The starting design is an antibody Fv modelled against TnpB, an IS66 family insertion sequence element accessory protein from Gammaproteobacteria.

Target: MVRPGNSSLQVYLYAQPVDMRKQIDGLSALVEQSMTVSAFSKSLFVFVNKRKDKLKILYWEKNGFVIWHKRLEDNRFCWPKAGEPAQVSVKELNMLLDGYDIFRFKPHAPLKSVSGMTTR

Starting design: VH: QVQLQESGPGLVKPSETLSLTCTVSGSSVSSSLWHWVRQPPGKGLEGLGVILPDGSAYYNSALMSRVTISKDNSKSQVSLKMSSLTAADTAVYYCARLGSSYAMDVWGQGTTVTVSS VL: DIQMTQSPSSLSASLGDRVTISCSASQGIKYNLNWYQQKPDGTVKLLIYYAKKLQSGVPSRFSGSGSGTDYTLTISSLQPEDIATYYCQQDEGPSGTFGGGTKLEIK

The two are predicted to dock like this:
């Protein structure tokens, strides 16, 4: 099993739920339509379904796109509120994947390419 | 399999600084939250503070001017420093891991610290 | 810091009794309430987290309930190994405040 270890990666959480039937083309379109960061950048784009028990990570790897998929069997991912996407560290992503509520003691930051709420 | 072991001086003089170390095995220090808790003789448990994966720390408001929690990921250690000791700081000191539930799901055995002249 | 008030401070009960321990927070804590057992030798373990979820390895005679500011630990049938001091603790805020403890003795 592979988890990201490179602390220089940018990680973006997509706040709105997505249909987990979406594949590479569907998810990359969401990135390009909804974010100011290229799907080809050195970045991880993280998506959750409505129930918050399924998660996908889209990323560009040298010569192709990869989707990493995880399903929680008894629990749900702790996600930012709808309409408030977040940039998090790789360490925070790995905690989120382990089921932590990474926002509990800290407010999440908005995407760096958008200042607060005004660009939506 | 996560195991925590507190270590420290046992006996410390008033006005000095306490330094305690929690050595962690079976888990990465960088991937969890860590709490320090103490218990004075005959009294209840008192939380001292928590350190987050990014190194941010939050402290008991009554003690925050005297307490510092830090960690060293390469040594698998979480540390507590407490300055300006008095006899009231005599206690058993525990370290604990916060699991994904944010409950303290793993505890050390505790180490006894006596502050006496 | 969120304050936790625990009652009773001590309790004496017979084997097989149903035991109830109460914990009250100074503000709503959204089920972010944990229960710990401290044995006489000083060892501490988690019993209940998120107000009502049983930690792995903990006997089913332990249960938690409550909401908002008021929470309860119940031991349905007291056993000899349950002699201990019980603490509630909030994790809604980072201070992680404990209740004052309930020392349980068996008659």
């Amino acid at each position: 099993m592979v988890r990201p270890g490179n602390s220089s990666l940018q990680v973006y959480l997509y706040a709105q739920p997505v249909d987990m039937r979406k594949q590479i083309d569907g998810l990359s379109a969401l990135v390009e339509q909804s974010m100011t960061v290229s799907a080809f950048s050195k970045s991880l784009f993280v998506f959750v379904n409505k129930r918050k028990d399924k998660l996908k990570i889209l990323y560009w790897e040298k010569n192709g796109f990869v989707i990493w998929h995880k399903r929680l069997e008894d629990n749900r991912f702790c996600w930012p509120k709808a309409g408030e996407p977040a940039q998090v560290s790789v360490k925070e992503l790995n905690m989120l994947l382990d089921g932590y509520d990474i926002f509990r003691f800290k407010p999440h930051a908005p995407l760096k390419s958008v200042s607060g709420m005004t660009t939506r | 399999q996560v195991q925590l072991q507190e270590s420290g001086p046992g006996l410390v003089k008033p006005s000095e600084t306490l330094s305690l170390t929690c050595t962690v095995s079976g888990s990465s220090v960088s991937s969890s939250l860590w709490h320090w808790v103490r218990q004075p003789p005959g009294k209840g448990l008192e939380g001292l503070g928590v350190i987050l994966p990014d190194g941010s720390a939050y402290y008991n408001s009554a003690l925050m001017s005297r307490v510092t929690i830090s960690k060293d990921n390469s040594k698998s250690q979480v540390s507590l420093k407490m300055s300006s000791l008095t006899a009231a700081d005599t206690a058993v000191y525990y370290c604990a891991r916060l699991g994904s539930s944010y409950a303290m799901d793993v505890w050390g055995q505790g180490t006894t610290v006596t502050v006496s002249s | 810091d969120i304050q936790m008030t625990q009652s009773p401070s001590s309790l004496s009960a017979s084997l097989g009794d149903r035991v109830t321990i109460s914990c009250s927070a100074s503000q709503g804590i959204k089920y972010n309430l944990n229960w710990y057992q401290q044995k006489p030798d000083g060892t501490v373990k988690l019993l209940i987290y998120y107000a009502k979820k049983l930690q792995s390895g903990v006997p089913s005679r332990f249960s938690g309930s409550g909401s908002g500011t008021d929470y309860t630990l119940t031991i349905s049938s007291l056993q000899p190994e349950d002699i201990a001091t019980y603490y509630c603790q909030q994790d809604e805020g980072p201070s992680g405040t404990f209740g004052g403890g309930t020392k349980l003795e068996i008659k």

H: and L: mark the binder's heavy and light chains, and unprefixed residues are the target's. Numbering is sequential along each chain. All structures and outcomes here are computed predictions, untested by experiment.

The Fv sits mainly on a target loop. H:L33 and H:Y102 pack against Y100 and F105, L:D91 forms a salt bridge with R104, and H:D54 forms another with K106.

## Trial 1

H:S32D + H:S56A + L:E92A is predicted to impair binding. The original residues, in CDR-H1, H2 and L3, only graze the target loop. The variant cannot be docked with confidence, and such light contacts do not explain why.

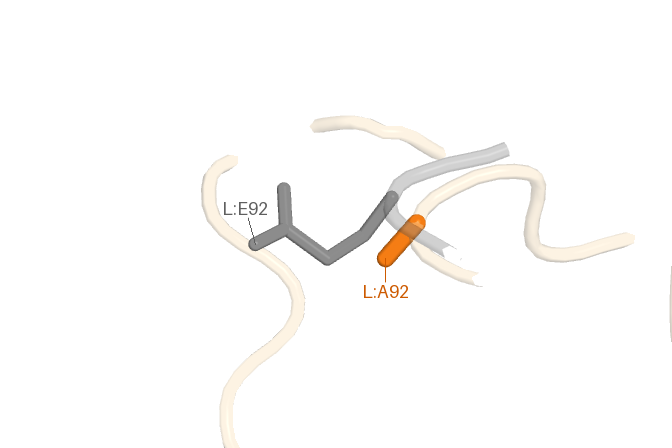
L:E92A overlaid on the earlier pose, with the old side chain gray and the new one orange; target residues, blue in these close-ups, are too distant to appear. Only one of the repeated predictions is pictured each time, with dashes for its possible hydrogen bonds; the text goes by what most predictions agree on, which may be fewer bonds.

## Trial 2

With H:S31F + L:D91F, predicted affinity is lower, and no reliable pose emerges. L:D91 held R104 through a backbone hydrogen bond and a salt bridge, and phenylalanine cannot supply the charge. Added bulk at H:31, beside M95 and Y100, may also hurt.

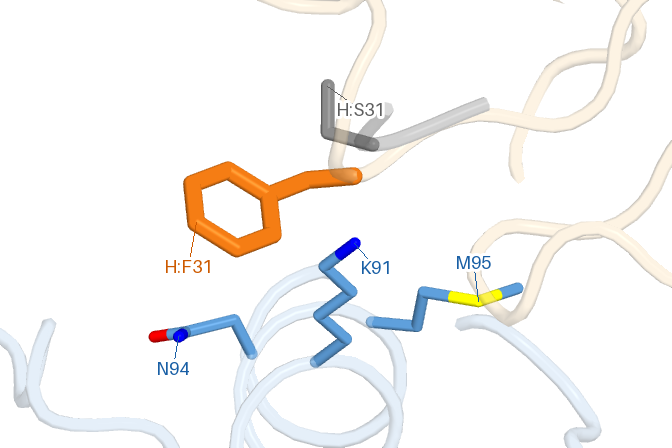
H:S31F with target K91, N94 and M95.

## Trial 3

H:D54Y + H:G55D + H:S100R comes out ahead in the prediction and becomes the running best. The pose shifts. In CDR-H2, H:54 trades its salt bridge to K106 for packing on helical K91, N94 and M95 and a hydrogen bond to D98. Tyrosine plausibly suits this surface by pairing a broad ring with a hydroxyl. In CDR-H3, H:R100 reaches the D98 backbone, while H:D55 makes no lasting contact.

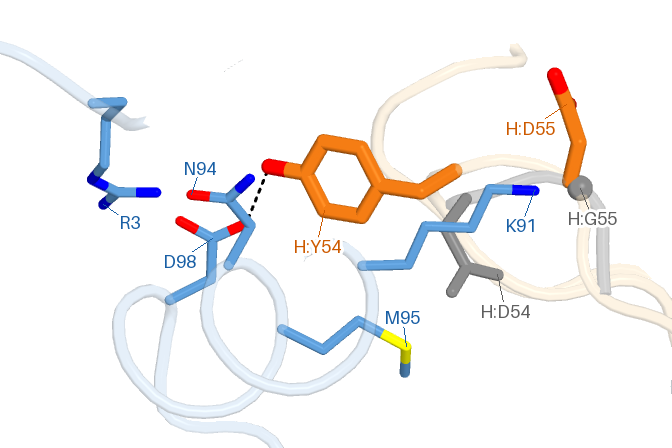
H:D54Y + H:G55D with target R3, K91, N94, M95 and D98, the old binder overlaid on the new pose.

## Trial 4

H:S31Y + H:V50A + H:L52F is far inferior by the score, and its placement is uncertain. Previously, the H:S31 backbone bonded to Y100, H:L52 packed against M95 and F105, and H:V50 brushed F105. The new rings may crowd this hydrophobic patch.

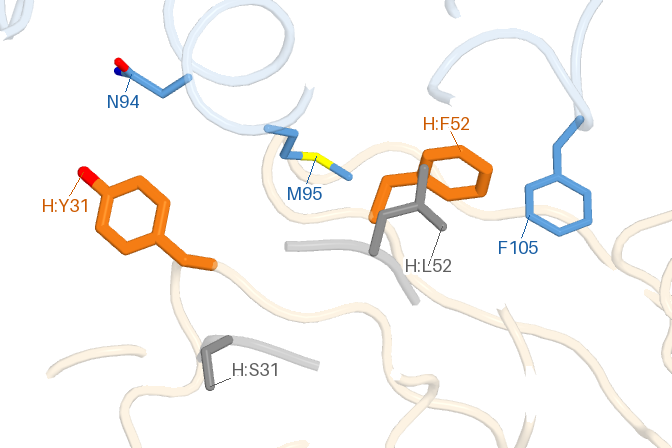
H:L52F + H:S31Y with target N94, M95 and F105.

## Trial 5

H:D55G + H:Y59F + H:Y102G is predicted to be strongly deleterious, leaving no dependable pose. H:D55 had no stable contact, and H:Y59 rested on R120. The likeliest cause is losing H:Y102, which lay against Y100, D101, R104 and F105 and bonded to the D101 backbone. Glycine has no side chain to fill that space.

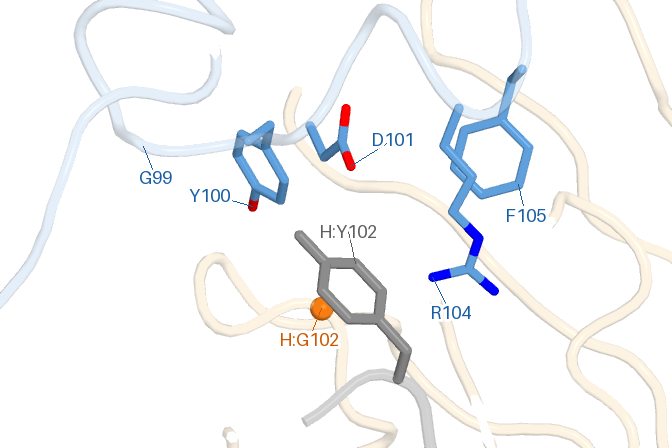
H:Y102G with target G99, Y100, D101, R104 and F105.

## Trial 6

H:Y54K + H:S56H + L:P94V falls far behind in the prediction and yields no trustworthy pose. Lysine removes the ring from the helix and may be repelled by K91, which H:S56 also skimmed. Replacing L:P94 could disturb its packing on F105.

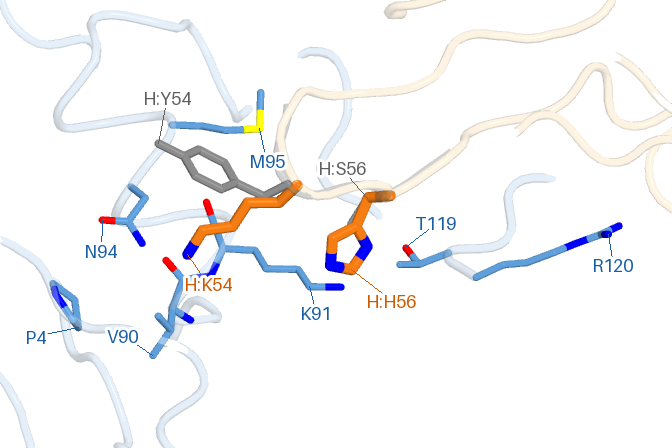
H:Y54K + H:S56H overlaid on the earlier pose, with target P4, V90, K91, N94, M95, T119 and R120.

## Trial 7

H:S56I + L:E92D is predicted to improve binding, and both edits are carried forward. Where serine hardly met K91, isoleucine packs on K91 and E92, probably using the nonpolar stems of these charged side chains. L:92 stays peripheral. H:Y58 gains a hydrogen bond to E92, although H:R100 loses its hold on D98 and Y100.

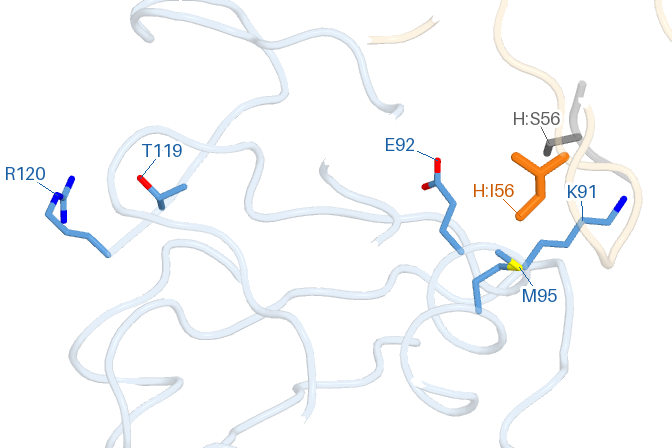
H:S56I with target K91, E92, M95, T119 and R120.

## Trial 8

Predicted affinity drops with H:Y102F + L:D92Q. Phenylalanine keeps much of the packing but loses Y100 and the hydrogen bond to the D101 backbone, suggesting that the hydroxyl matters. L:92 still only skims R104, and H:Y58 lets go of E92 and K106.

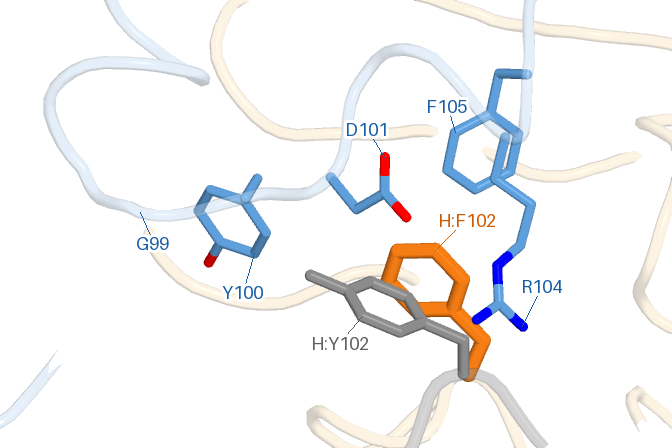
H:Y102F with target G99, Y100, D101, R104 and F105.

## Trial 9

H:Y54S + L:N32D is inferior by the score. In CDR-L1, L:32 turns its hydrogen bond with R104 into a salt bridge, but H:S54 retains only M95 from tyrosine's helix contacts. The lost coverage seems to outweigh the new charge pair.

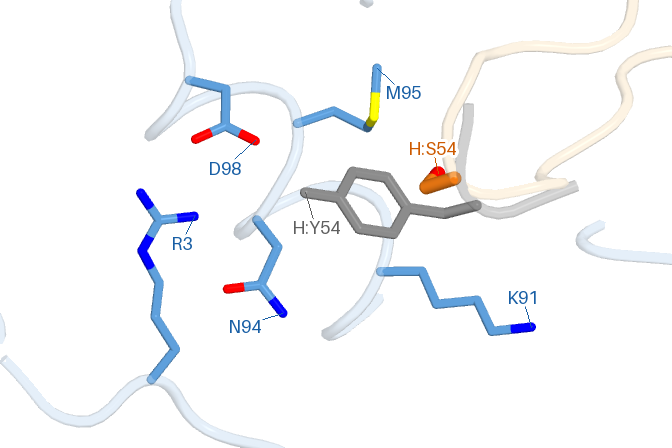
H:Y54S with target R3, K91, N94, M95 and D98.

## Trial 10

H:L98A + L:N32F + L:G93D is predicted to be beneficial and becomes the running best. The pose shifts again. L:F32 packs on R104 in place of hydrogen bonding to it, and aromatic faces often suit arginine. L:93 exchanges a backbone bond to R104 for light contact from F105 to H108, while H:98 leaves F105. H:R100 regains D98 and Y100. The credit cannot be divided among these edits.

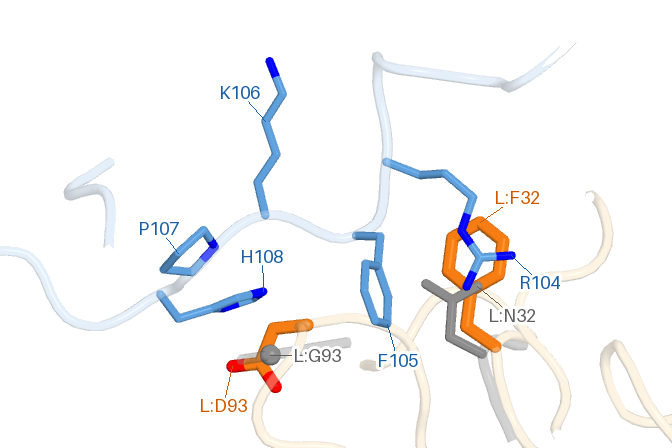
L:G93D + L:N32F with target R104, F105, K106, P107 and H108, the old binder overlaid on the new pose.

## Trial 11

H:Y54L + H:I56G + H:R100P comes out behind in the prediction. Leucine still packs on the helix but cannot make tyrosine's hydrogen bonds to D98 and, in the running best, R3. Glycine gives up K91, and proline touches G99 and Y100 without bonding to the D98 backbone. Any of these losses could contribute.

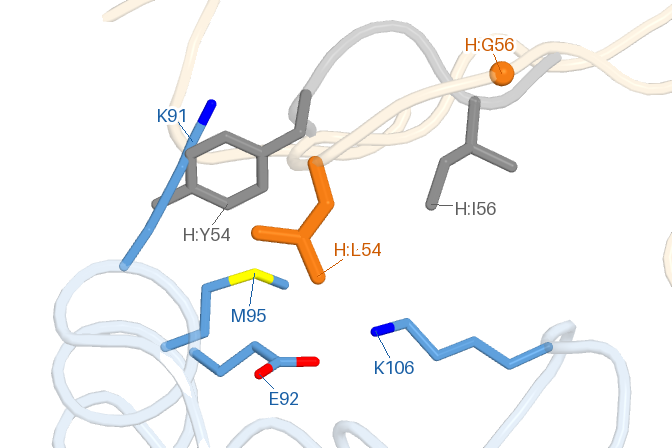
H:Y54L + H:I56G with target K91, E92, M95 and K106, the old binder overlaid on the new pose.

## Trial 12

Predicted affinity is higher with L:Q27P + L:Y31N + L:G96I, the new running best. Proline forfeits a hydrogen bond to H108, L:31 stays out of steady contact, and L:I96 just reaches F105. The benefit may be indirect: L:D92 now packs on H108 and pairs its backbone with that of K106, perhaps because the light-chain loops settle differently.

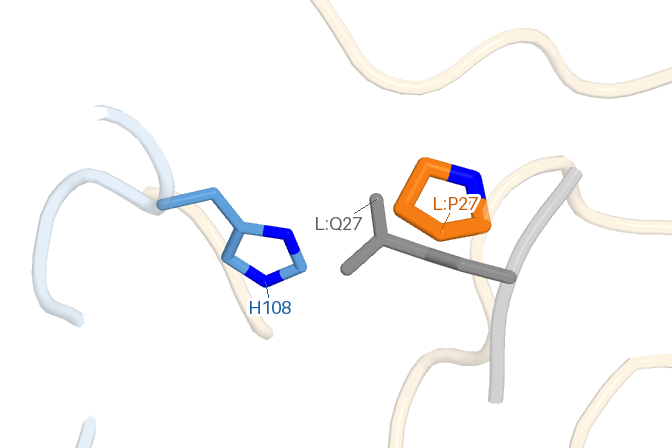
L:Q27P with target H108.

## Trial 13

H:L33F + L:F32W is predicted to be deleterious. Both larger side chains keep their partners, and H:F33 adds M95. However, H:Y102 loses its packing on Y100, and L:D91 on F105, so the extra bulk may displace useful neighbours.

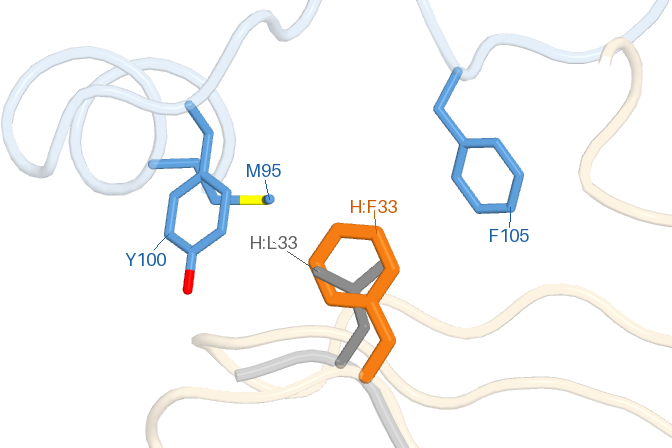
H:L33F with target M95, Y100 and F105.

## Trial 14

H:Y54D + H:A57P + L:D93G is predicted to impair binding. Aspartate at H:54 loses the bonds to R3 and D98 and sits near the like charge of E92. L:G93 gives up packing on P107 and H108 and a bond to the H108 backbone, while H:57 stays clear of the target. A new salt bridge from H:D55 to K91 apparently fails to compensate.

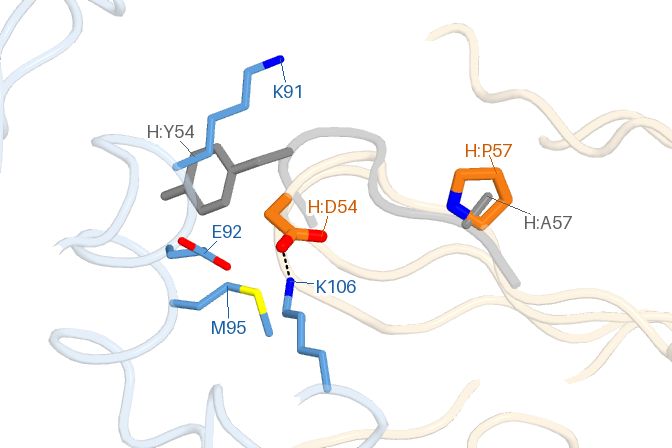
H:Y54D + H:A57P with target K91, E92, M95 and K106, the old binder overlaid on the new pose.

## Trial 15

H:P53D + H:Y102R + L:D93T is far inferior by the score, with no credible pose. Charges replace H:P53, which packed on M95 and Y100, and H:Y102, which lay beside the positive R104. Both sites seem poorly suited to those charges, and threonine may also loosen L:93's hold on H108.

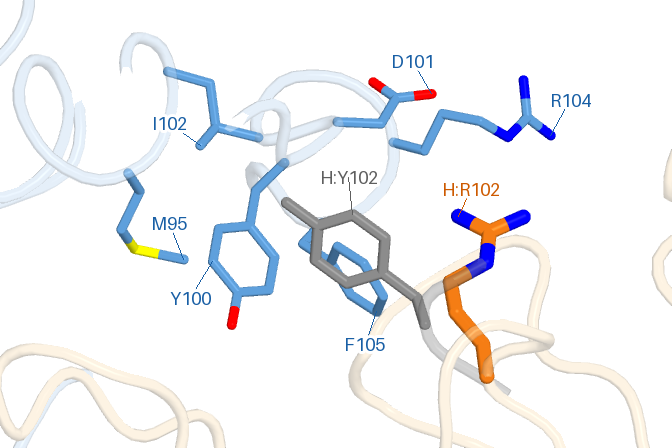
H:Y102R with target M95, Y100, D101, I102, R104 and F105.

## What the target favors

The best design overall comes from trial 12 and carries the edits of trials 3, 7, 10 and 12. It is far superior to the start by the score, with a confidently modelled interface.

Final design: VH: QVQLQESGPGLVKPSETLSLTCTVSGSSVSSSLWHWVRQPPGKGLEGLGVILPYDIAYYNSALMSRVTISKDNSKSQVSLKMSSLTAADTAVYYCARAGRSYAMDVWGQGTTVTVSS VL: DIQMTQSPSSLSASLGDRVTISCSASPGIKNFLNWYQQKPDGTVKLLIYYAKKLQSGVPSRFSGSGSGTDYTLTISSLQPEDIATYYCQQDDDPSITFGGGTKLEIK

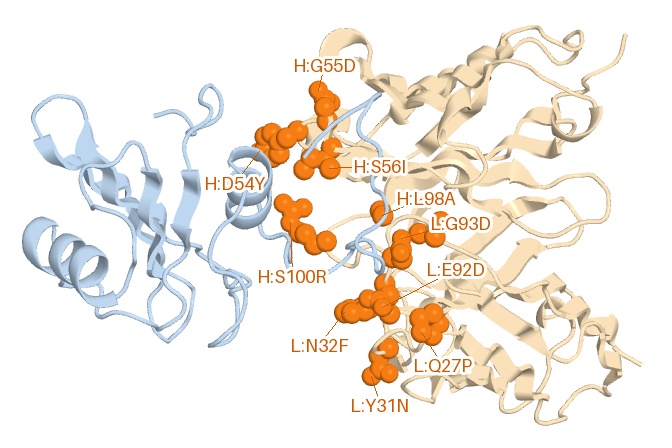
The final complex, with the target pale blue, the binder pale orange and side chains that differ from the start as orange spheres.

Because edits always came in groups, individual preferences are inferences. The predictions favor tyrosine at H:54, covering the target helix and bonding to D98, and at H:102, lying along the loop and bonding to the D101 backbone. Every replacement of either tyrosine was in a variant that came out behind.

Around M95, Y100 and F105, they favor moderate nonpolar side chains: H:L33, H:V50, H:L52 and H:P53. H:I56 suits K91, and H:R100 reaches the D98 backbone. R104 is served by the charge of L:D91 and the ring of L:F32, while L:D92, L:D93 and L:P94 hold the stretch from F105 to H108.

The predictions argue against added aromatic bulk at H:31, H:33, H:52 or L:32, charge at H:53, H:54 or H:102, and giving up broad packing to gain a salt bridge.